Engineer: The target is a LAGLIDADG domain-containing homing endonuclease protein from Halimedineae.

Target sequence: MIKKIPEKHGYYITGFTDGEGSFNISFRKRNDYLIGWKVTPCFNISQDEREILAWIKNILKCGTIRFRKDGVWMFEVNNQKALNQIILPFFDRFRFLSKKKKLQYQKFVNY

Starting nanobody: QVQLVESGGGLVQAGGSLRLSCAASGNIPSSYVMGWYRQTPGSQRELVATIFSRRRGRAGNTNYVDSVKGRFTISGDNAKNTVYLQMSSLKPEDTAVYYCNLMSFPKHSPGAYDYWGQGTQVTVSS

Structure prediction before any mutation:
């Protein structure tokens, strides 16, 4: 439950996400869709070191970690239930400090 | 076990500058985040700035609360395991005890370890 996360942990995850995180909406061409595109929201964090991402996954209780070909670790959440029940409530409680990331998050939430 | 020692606090007039240092010693893993917090009497400690552990050839990410952005700069010296807070354009509301924090992420541990310094007083007179 998001309310059980200590404020310091939430604070560090949000601060880390401000620098290393991204809220993305991917578009994939799909002729089986009426509009011809599949739209997939995704939250991700990239990092050279797996340990920080493993800690974030353990705190959030969601997401997957993979290793990219370019040598970067990636924490990802693209499951809509996890996005709506965990990721969005988390960042609504532990709000971003930078104007840039606040705007990116707001666009993601409104989509 | 990690020990943190802050230094550089003191009395300064409004508009002045101070540089705080936090030296970390002990068994410091390669993955960590360090931060500066501050506290006034009767209030909880509040985050000021963070810096994440450095990667090869790259400075670690930094972040600031809005009230200090543009005035304070956090930086690190990886060779000395030391983090600095350069404070400029100081205001009376910056008066507080400043604490250094380190949270480490060991490779095979189920969680993170949290370490605090003893604090250093910063007093900004008007």
């Amino acid at each position: 439950m998001i309310k059980k996360i200590p404020e310091k942990h939430g604070y560090y995850i949000t601060g880390f996400t401000d620098g290393e995180g991204s809220f993305n909406i991917s578009f994939r061409k799909r002729n089986d869709y009426l509009i011809g595109w599949k739209v997939t929201p995704c939250f991700n964090i990239s990092q050279d070191e797996r340990e920080i991402l493993a800690w974030i996954k353990n705190i959030l209780k969601c997401g997957t970690i993979r290793f990219r070909k370019d040598g970067v670790w990636m924490f990802e959440v693209n499951n809509q239930k996890a996005l709506n029940q965990i990721i969005l409530p988390f960042f609504d409680r532990f709000r971003f400090l930078s104007k840039k990331k606040k705007l990116q998050y707001q666009k993601f939430v409104n989509y | 076990q990690v020990q943190l020692v802050e230094s550089g606090g003191g009395l300064v007039q409004a508009g002045g500058s101070l540089r705080l240092s936090c030296a970390a010693s002990g068994n410091i893993p390669s993955s960590y985040v360090m931060g500066w917090y501050r506290q006034t009497p009767g209030s909880q400690r509040e985050l000021v700035a963070t810096i994440f552990s450095r990667r090869r050839g790259r400075a670690g990410n930094t972040n600031y609360v809005d009230s200090v952005k543009g005035r304070f700069t956090i930086s690190g010296d990886n060779a000395k395991n030391t983090v600095y807070l350069q404070m400029s354009s100081l205001k009376p509301e910056d008066t507080a005890v400043y604490y250094c924090n380190l949270m480490s992420f060991p490779k095979h541990s189920p969680g993170a370890y949290d370490y605090w310094g003893q604090g250093t007083q910063v007093t900004v007179s008007s």

All structures and binding effects here come from computation, not measurement.

The first trial changes the binder's N to H at position 101 and F to S at position 105. What happens?

Analyst: The pair is predicted to be harmful, so the starting design remains the parent sequence. Both positions lie in CDR3, the third binding loop. Neither design has a reliable pose, so contacts cannot explain the result.

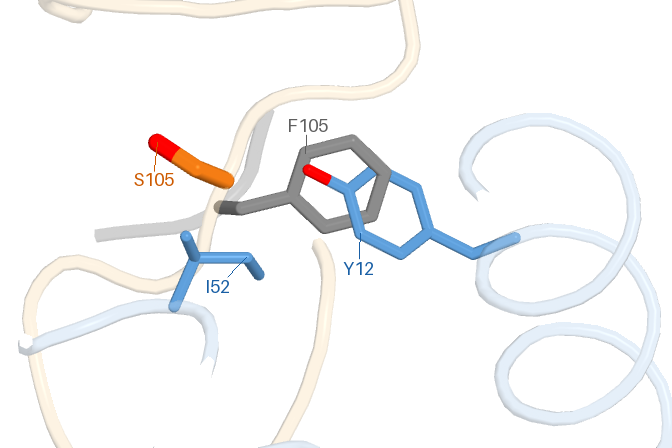
F to S at position 105 is overlaid near target Y12 and I52, with the old side chain gray, the new orange and target residues blue. Each close-up shows one of several predicted models, with close polar atoms joined by dashes; the text follows the consensus of the predictions, so the two can differ.

Engineer: What about S to Y at both positions 31 and 53?

Analyst: That is predicted to destabilize the complex, and it is dropped. Small side chains in CDR1 and CDR2 become bulky aromatics, but the binder's placement remains too uncertain to say what they meet.

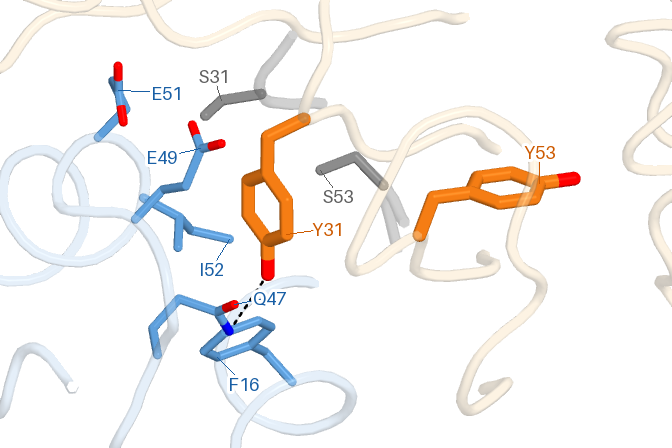
S to Y at positions 31 and 53 appears with target F16, E49 and I52.

Engineer: And S to W at position 53, N to S at 101 and F to T at 105?

Analyst: These mutations are predicted to be harmful, leaving the parent sequence unchanged. CDR2 gains an aromatic side chain and CDR3 loses one, again without a dependable pose to interpret.

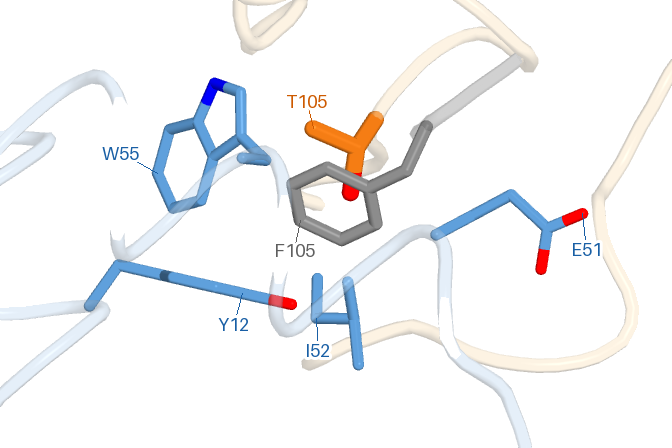
F to T at position 105 is shown with target E51, I52 and W55.

Engineer: How about F to D at position 52 and A to T at 112?

Analyst: They are predicted to destabilize the complex and are set aside. Both make the loops more polar, in CDR2 and CDR3 respectively, but no trustworthy contacts link that to the outcome.

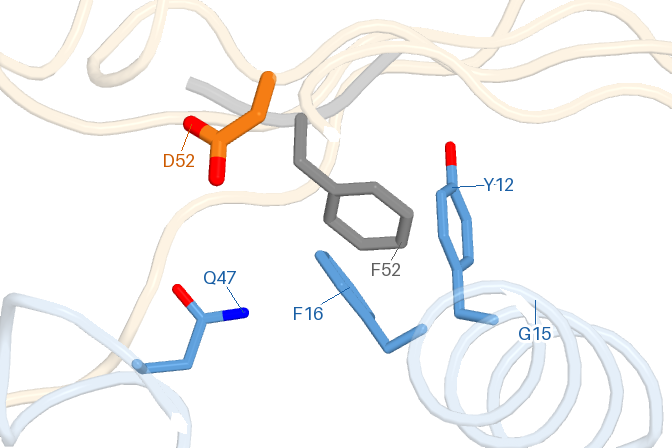
F to D at position 52 appears beside target Y12, G15 and F16.

Engineer: What follows from R to N at position 55 and S to L at 104?

Analyst: The pair is predicted to stabilize the complex greatly, giving a new parent sequence. A credible pose emerges. In CDR2, N55 rests against target E20 and Q47 and hydrogen bonds to E20 and the backbone of S46 and D48. Its amide can both donate and accept hydrogen bonds, which plausibly suits this polar patch. L104 in CDR3 has no lasting target contact but might shape the loop, so neither mutation can take sole credit.

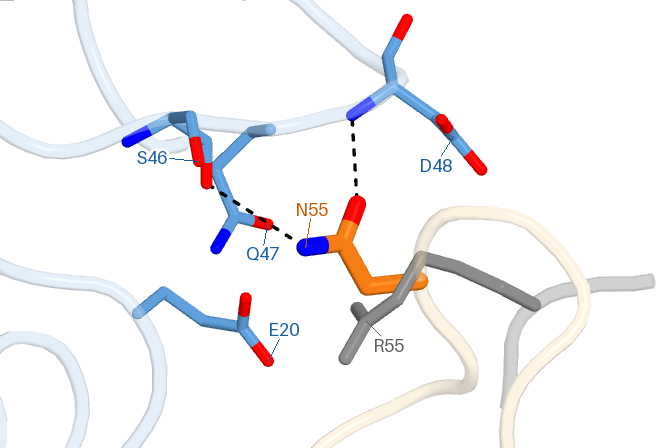
R to N at position 55 is overlaid near target E20, S46, Q47 and D48.

Engineer: What about V to D at position 33 and M to F at 103?

Analyst: This is predicted to be very harmful and is discarded. In the parent sequence, V33 in CDR1 lies against target Y12 and F16, while M103 in CDR3 meets target H9, Y12 and W55. The variant has no reliable pose. Burying a charge among aromatics is probably costly, and a rigid ring may not fit where flexible methionine does.

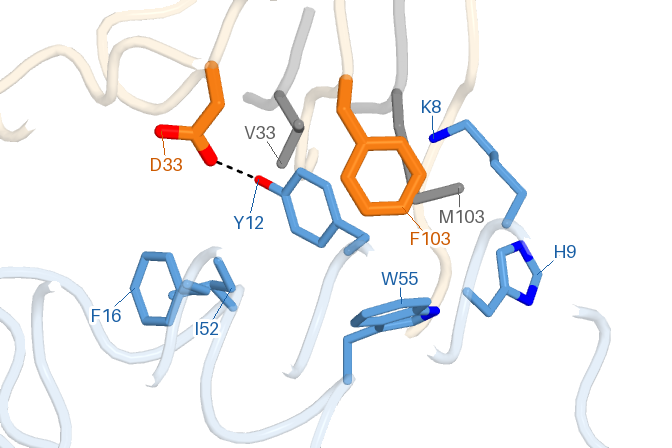
V to D at position 33 and M to F at 103 appear with target Y12, F16 and W55.

Engineer: And N to W at position 101 with D to N at 114?

Analyst: They are predicted to destabilize the complex severely, so neither is kept. Binder N101 touches target K8 and hydrogen bonds to Y12, while D114, also in CDR3, forms a salt bridge with that lysine. The pose becomes uncertain, perhaps because tryptophan crowds the site while asparagine removes the complementary charge.

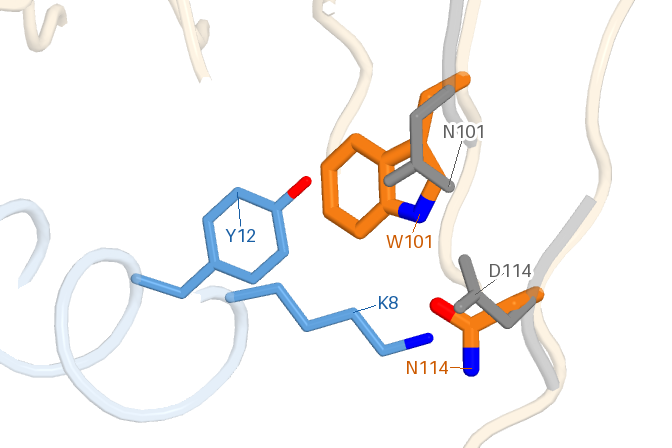
N to W at position 101 and D to N at 114 appear with target K8 and Y12.

Engineer: How about M to V at position 34, M to L at 103 and A to V at 112?

Analyst: Together they are predicted to be helpful, and all enter the parent sequence. Binder L103 keeps target Y12 and W55 but gives up H9, and V112 meets target W55 as alanine does. Position 34 in CDR1 has no persistent contact either way. Elsewhere, binder F52 gains target Y12, while binder N55 loses its bond to target S46. Branched hydrophobic side chains may fit this aromatic surface better, though no mutation is isolated.

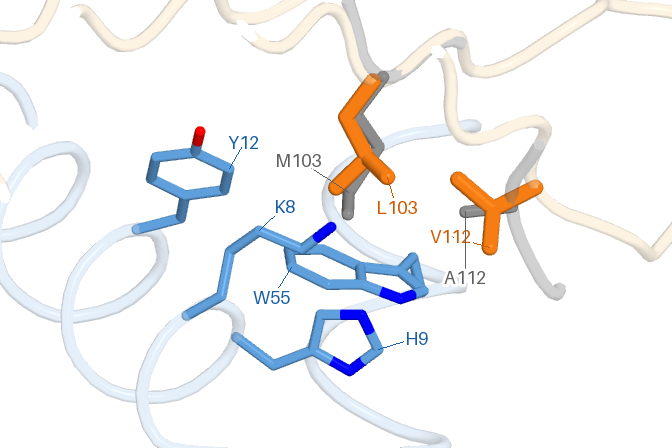
M to L at position 103 and A to V at 112 appear with target Y12 and W55.

Engineer: What about F to R at position 52, N to R at 55 and V to P at 112?

Analyst: The set is predicted to be harmless but no improvement, so the parent sequence stays. Binder R52 loses target Y12 but forms a salt bridge with E20. Binder R55 gives up the hydrogen bond to target E20 and pairs with D48, though close to the target's positive R68. Binder P112 retains target W55. Gains and losses may cancel, and arginine at 55 is evidently tolerable in this setting.

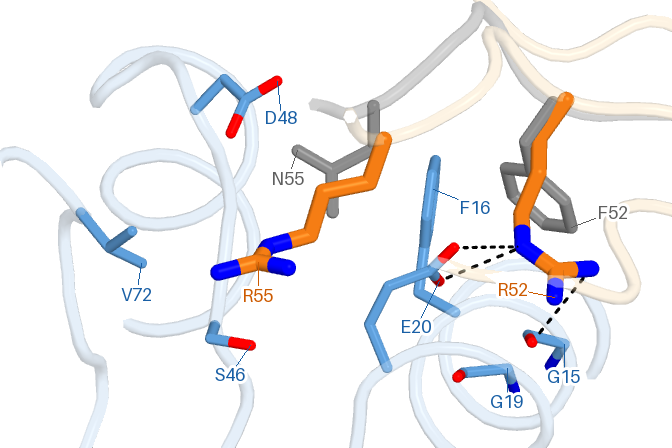
F to R at position 52 and N to R at 55 appear with target F16, E20 and D48.

Engineer: And F to L at position 52, N to P at 55 and F to K at 105?

Analyst: That combination is predicted to be very harmful and is rejected. Binder F52 normally covers target Y12, G15 and F16, and binder F105 covers target E51, I52 and W55. No convincing pose remains. Losing both rings could weaken packing, and proline cannot supply asparagine's side-chain hydrogen bonds.

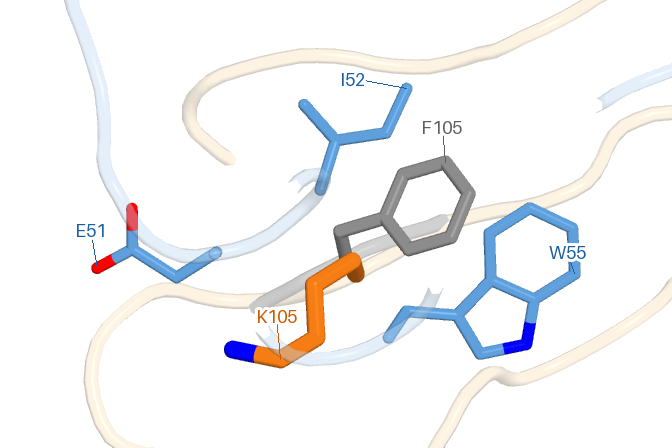
F to K at position 105 is overlaid near target E51, I52 and W55.

Engineer: What happens with T to Q at position 50 and G to R at 57?

Analyst: These CDR2 mutations are predicted to destabilize the complex sharply and are dropped. Binder T50 sits against target Y12, and binder G57 just grazes target D48. The variant cannot be placed reliably. Longer side chains may lack room, or the loop may need glycine's flexibility.

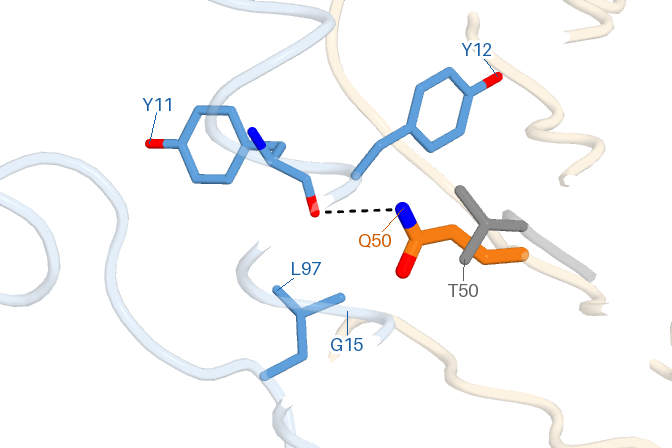
T to Q at position 50 is shown with target Y11, Y12, G15 and L97.

Engineer: How about G to T at position 35 and R to G at 56?

Analyst: The pair is predicted to be highly harmful, so the parent sequence holds. G35 in CDR1 brushes target Y12. R56 in CDR2 leans on target D48 and V72, with a backbone hydrogen bond to D48. Although replacing it removes a positive charge near target R68, the pose becomes unreliable, possibly through crowding at 35 or a looser CDR2.

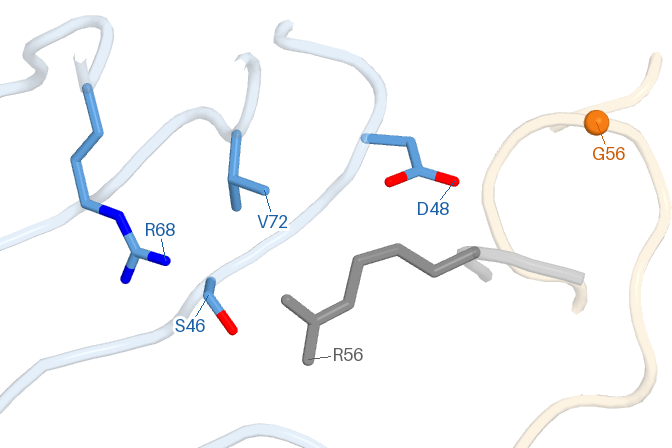
R to G at position 56 is overlaid near target D48, R68 and V72.

Engineer: And H to G at position 108, P to K at 110 and V to P at 112?

Analyst: These CDR3 mutations are predicted to stabilize the complex and are carried forward. Unlike histidine, G108 makes a backbone hydrogen bond to target E51. Position 110 has no stable contact before or after, and P112 keeps target W55. Binder N55 and R56 also gain hydrogen bonds to target S46. Redistributing glycine and proline may favor a better loop shape, but their contributions cannot be separated.

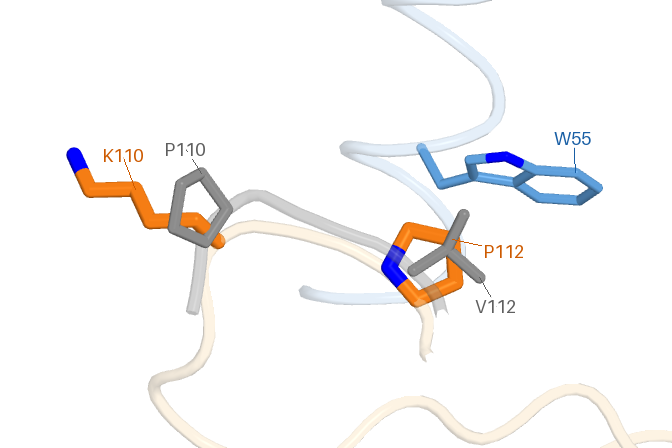
V to P at position 112 and P to K at 110 appear with target W55.

Engineer: What about S to H at position 31, G to F at 35 and K to A at 107?

Analyst: They are predicted to be very harmful, and none is retained. The binder shifts: S31 hydrogen bonds to target E49 and touches I52, whereas H31 meets target F16 and E20. Binder F35 reaches target K8 and Y11, and framework Y37 loses its hydrogen bond to target Y12. Position 107 stays peripheral. Added bulk in CDR1 may force the move, and the new contacts apparently do not compensate.

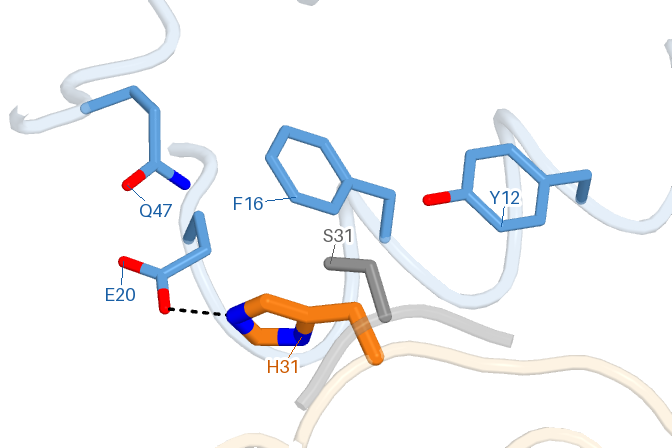
S to H at position 31 is overlaid near target F16 and E20.

Engineer: How about N to D at position 55, P to A at 106 and D to Q at 114?

Analyst: This trial is predicted to destabilize the complex greatly, leaving the parent sequence in place. There is no dependable pose. Aspartate at 55 would put negative charge beside target E20 and D48, and glutamine at 114 cannot preserve the salt bridge to target K8. Binder P106 only skims target E51, though it may stiffen the loop.

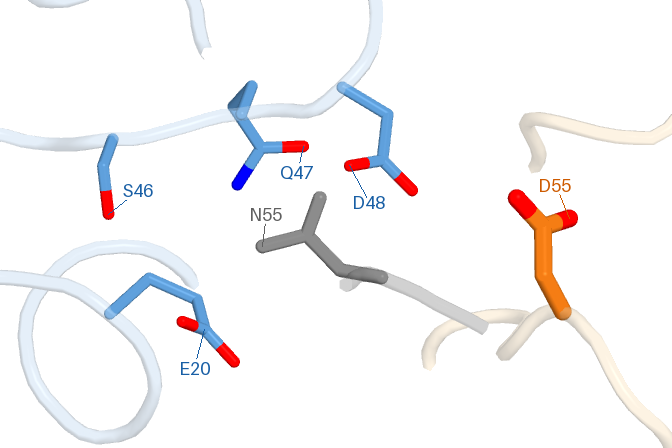
N to D at position 55 is overlaid near target E20 and D48.

Engineer: And N to W at position 101 with F to L at 105?

Analyst: The pair is predicted to be severely harmful and is discarded. Placement again becomes uncertain. Tryptophan may disrupt asparagine's fit with target K8 and Y12, while leucine offers less surface to target I52 and W55. Both trials containing W101 fare badly, but neither tests it alone.

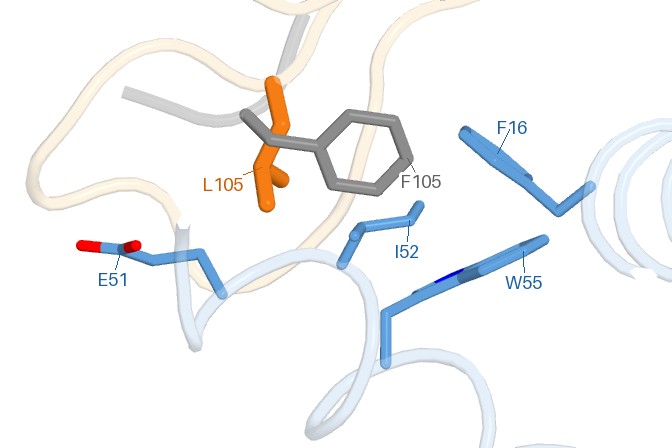
F to L at position 105 appears with target E51, I52 and W55.

Engineer: What about N to D at position 55, R to Q at 56 and P to L at 112?

Analyst: They are predicted to destabilize the complex strongly and are not kept. The binder moves, leaving D55 and Q56 without lasting contacts, and its S30 and S31 lose their hydrogen bonds to target E49. Binder L112 reaches target H9 and Y12 as well as W55. Repulsion between D55 and the target's acidic patch would fit both trials containing it.

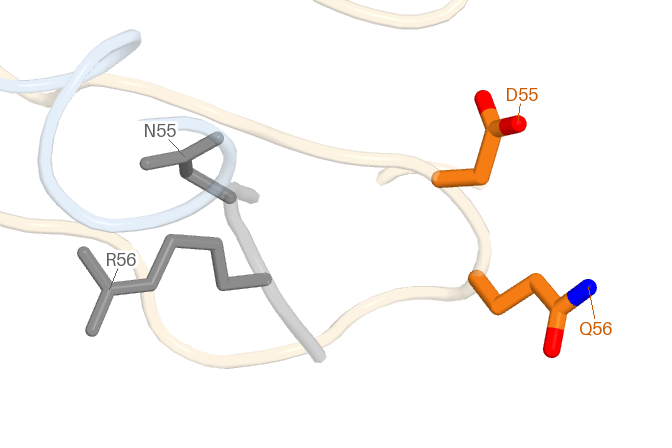
N to D at position 55 and R to Q at 56 are overlaid, with no target residue near enough to draw.

Engineer: Which design is best overall?

Analyst: The current parent sequence, carrying V34, N55, L103, L104, G108, K110 and P112. Together these are predicted to stabilize the complex greatly relative to the start, with moderate confidence in the interface.

Its sequence: QVQLVESGGGLVQAGGSLRLSCAASGNIPSSYVVGWYRQTPGSQRELVATIFSRNRGRAGNTNYVDSVKGRFTISGDNAKNTVYLQMSSLKPEDTAVYYCNLLLFPKGSKGPYDYWGQGTQVTVSS

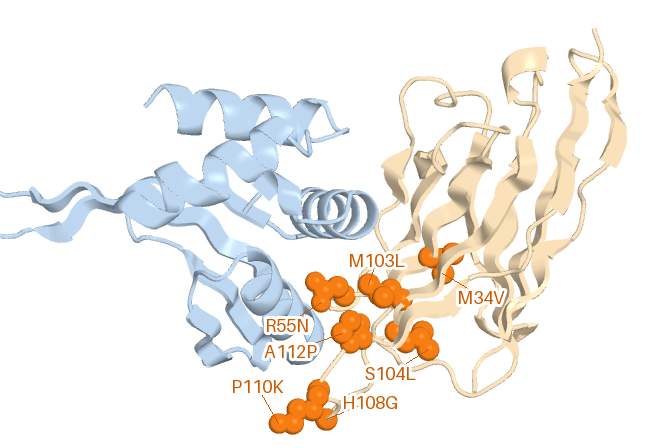
The whole complex shows the target in pale blue and the binder in pale orange, with side chains changed from the start as orange spheres.

Engineer: What does this target want from a binder?

Analyst: The predictions favor hydrophobic cover for the target's helices: binder V33 and F52 over target Y12 and F16, and binder L103, F105 and P112 around target W55. They favor hydrogen bonds from binder Y37 and N101 to target Y12, and an acid at 114 facing target K8. The target's polar, acidic residues suit hydrogen-bonding partners: binder S30 and S31 for E49, N55 and R56 for E20 and S46 through D48, and G108 for E51.

Since the mutations come in groups, individual warnings are inferences. The predictions argue against acids at binder positions 33 and 55, added bulk at 35, 50 and 101, losing the ring at 105, and neutralizing 114.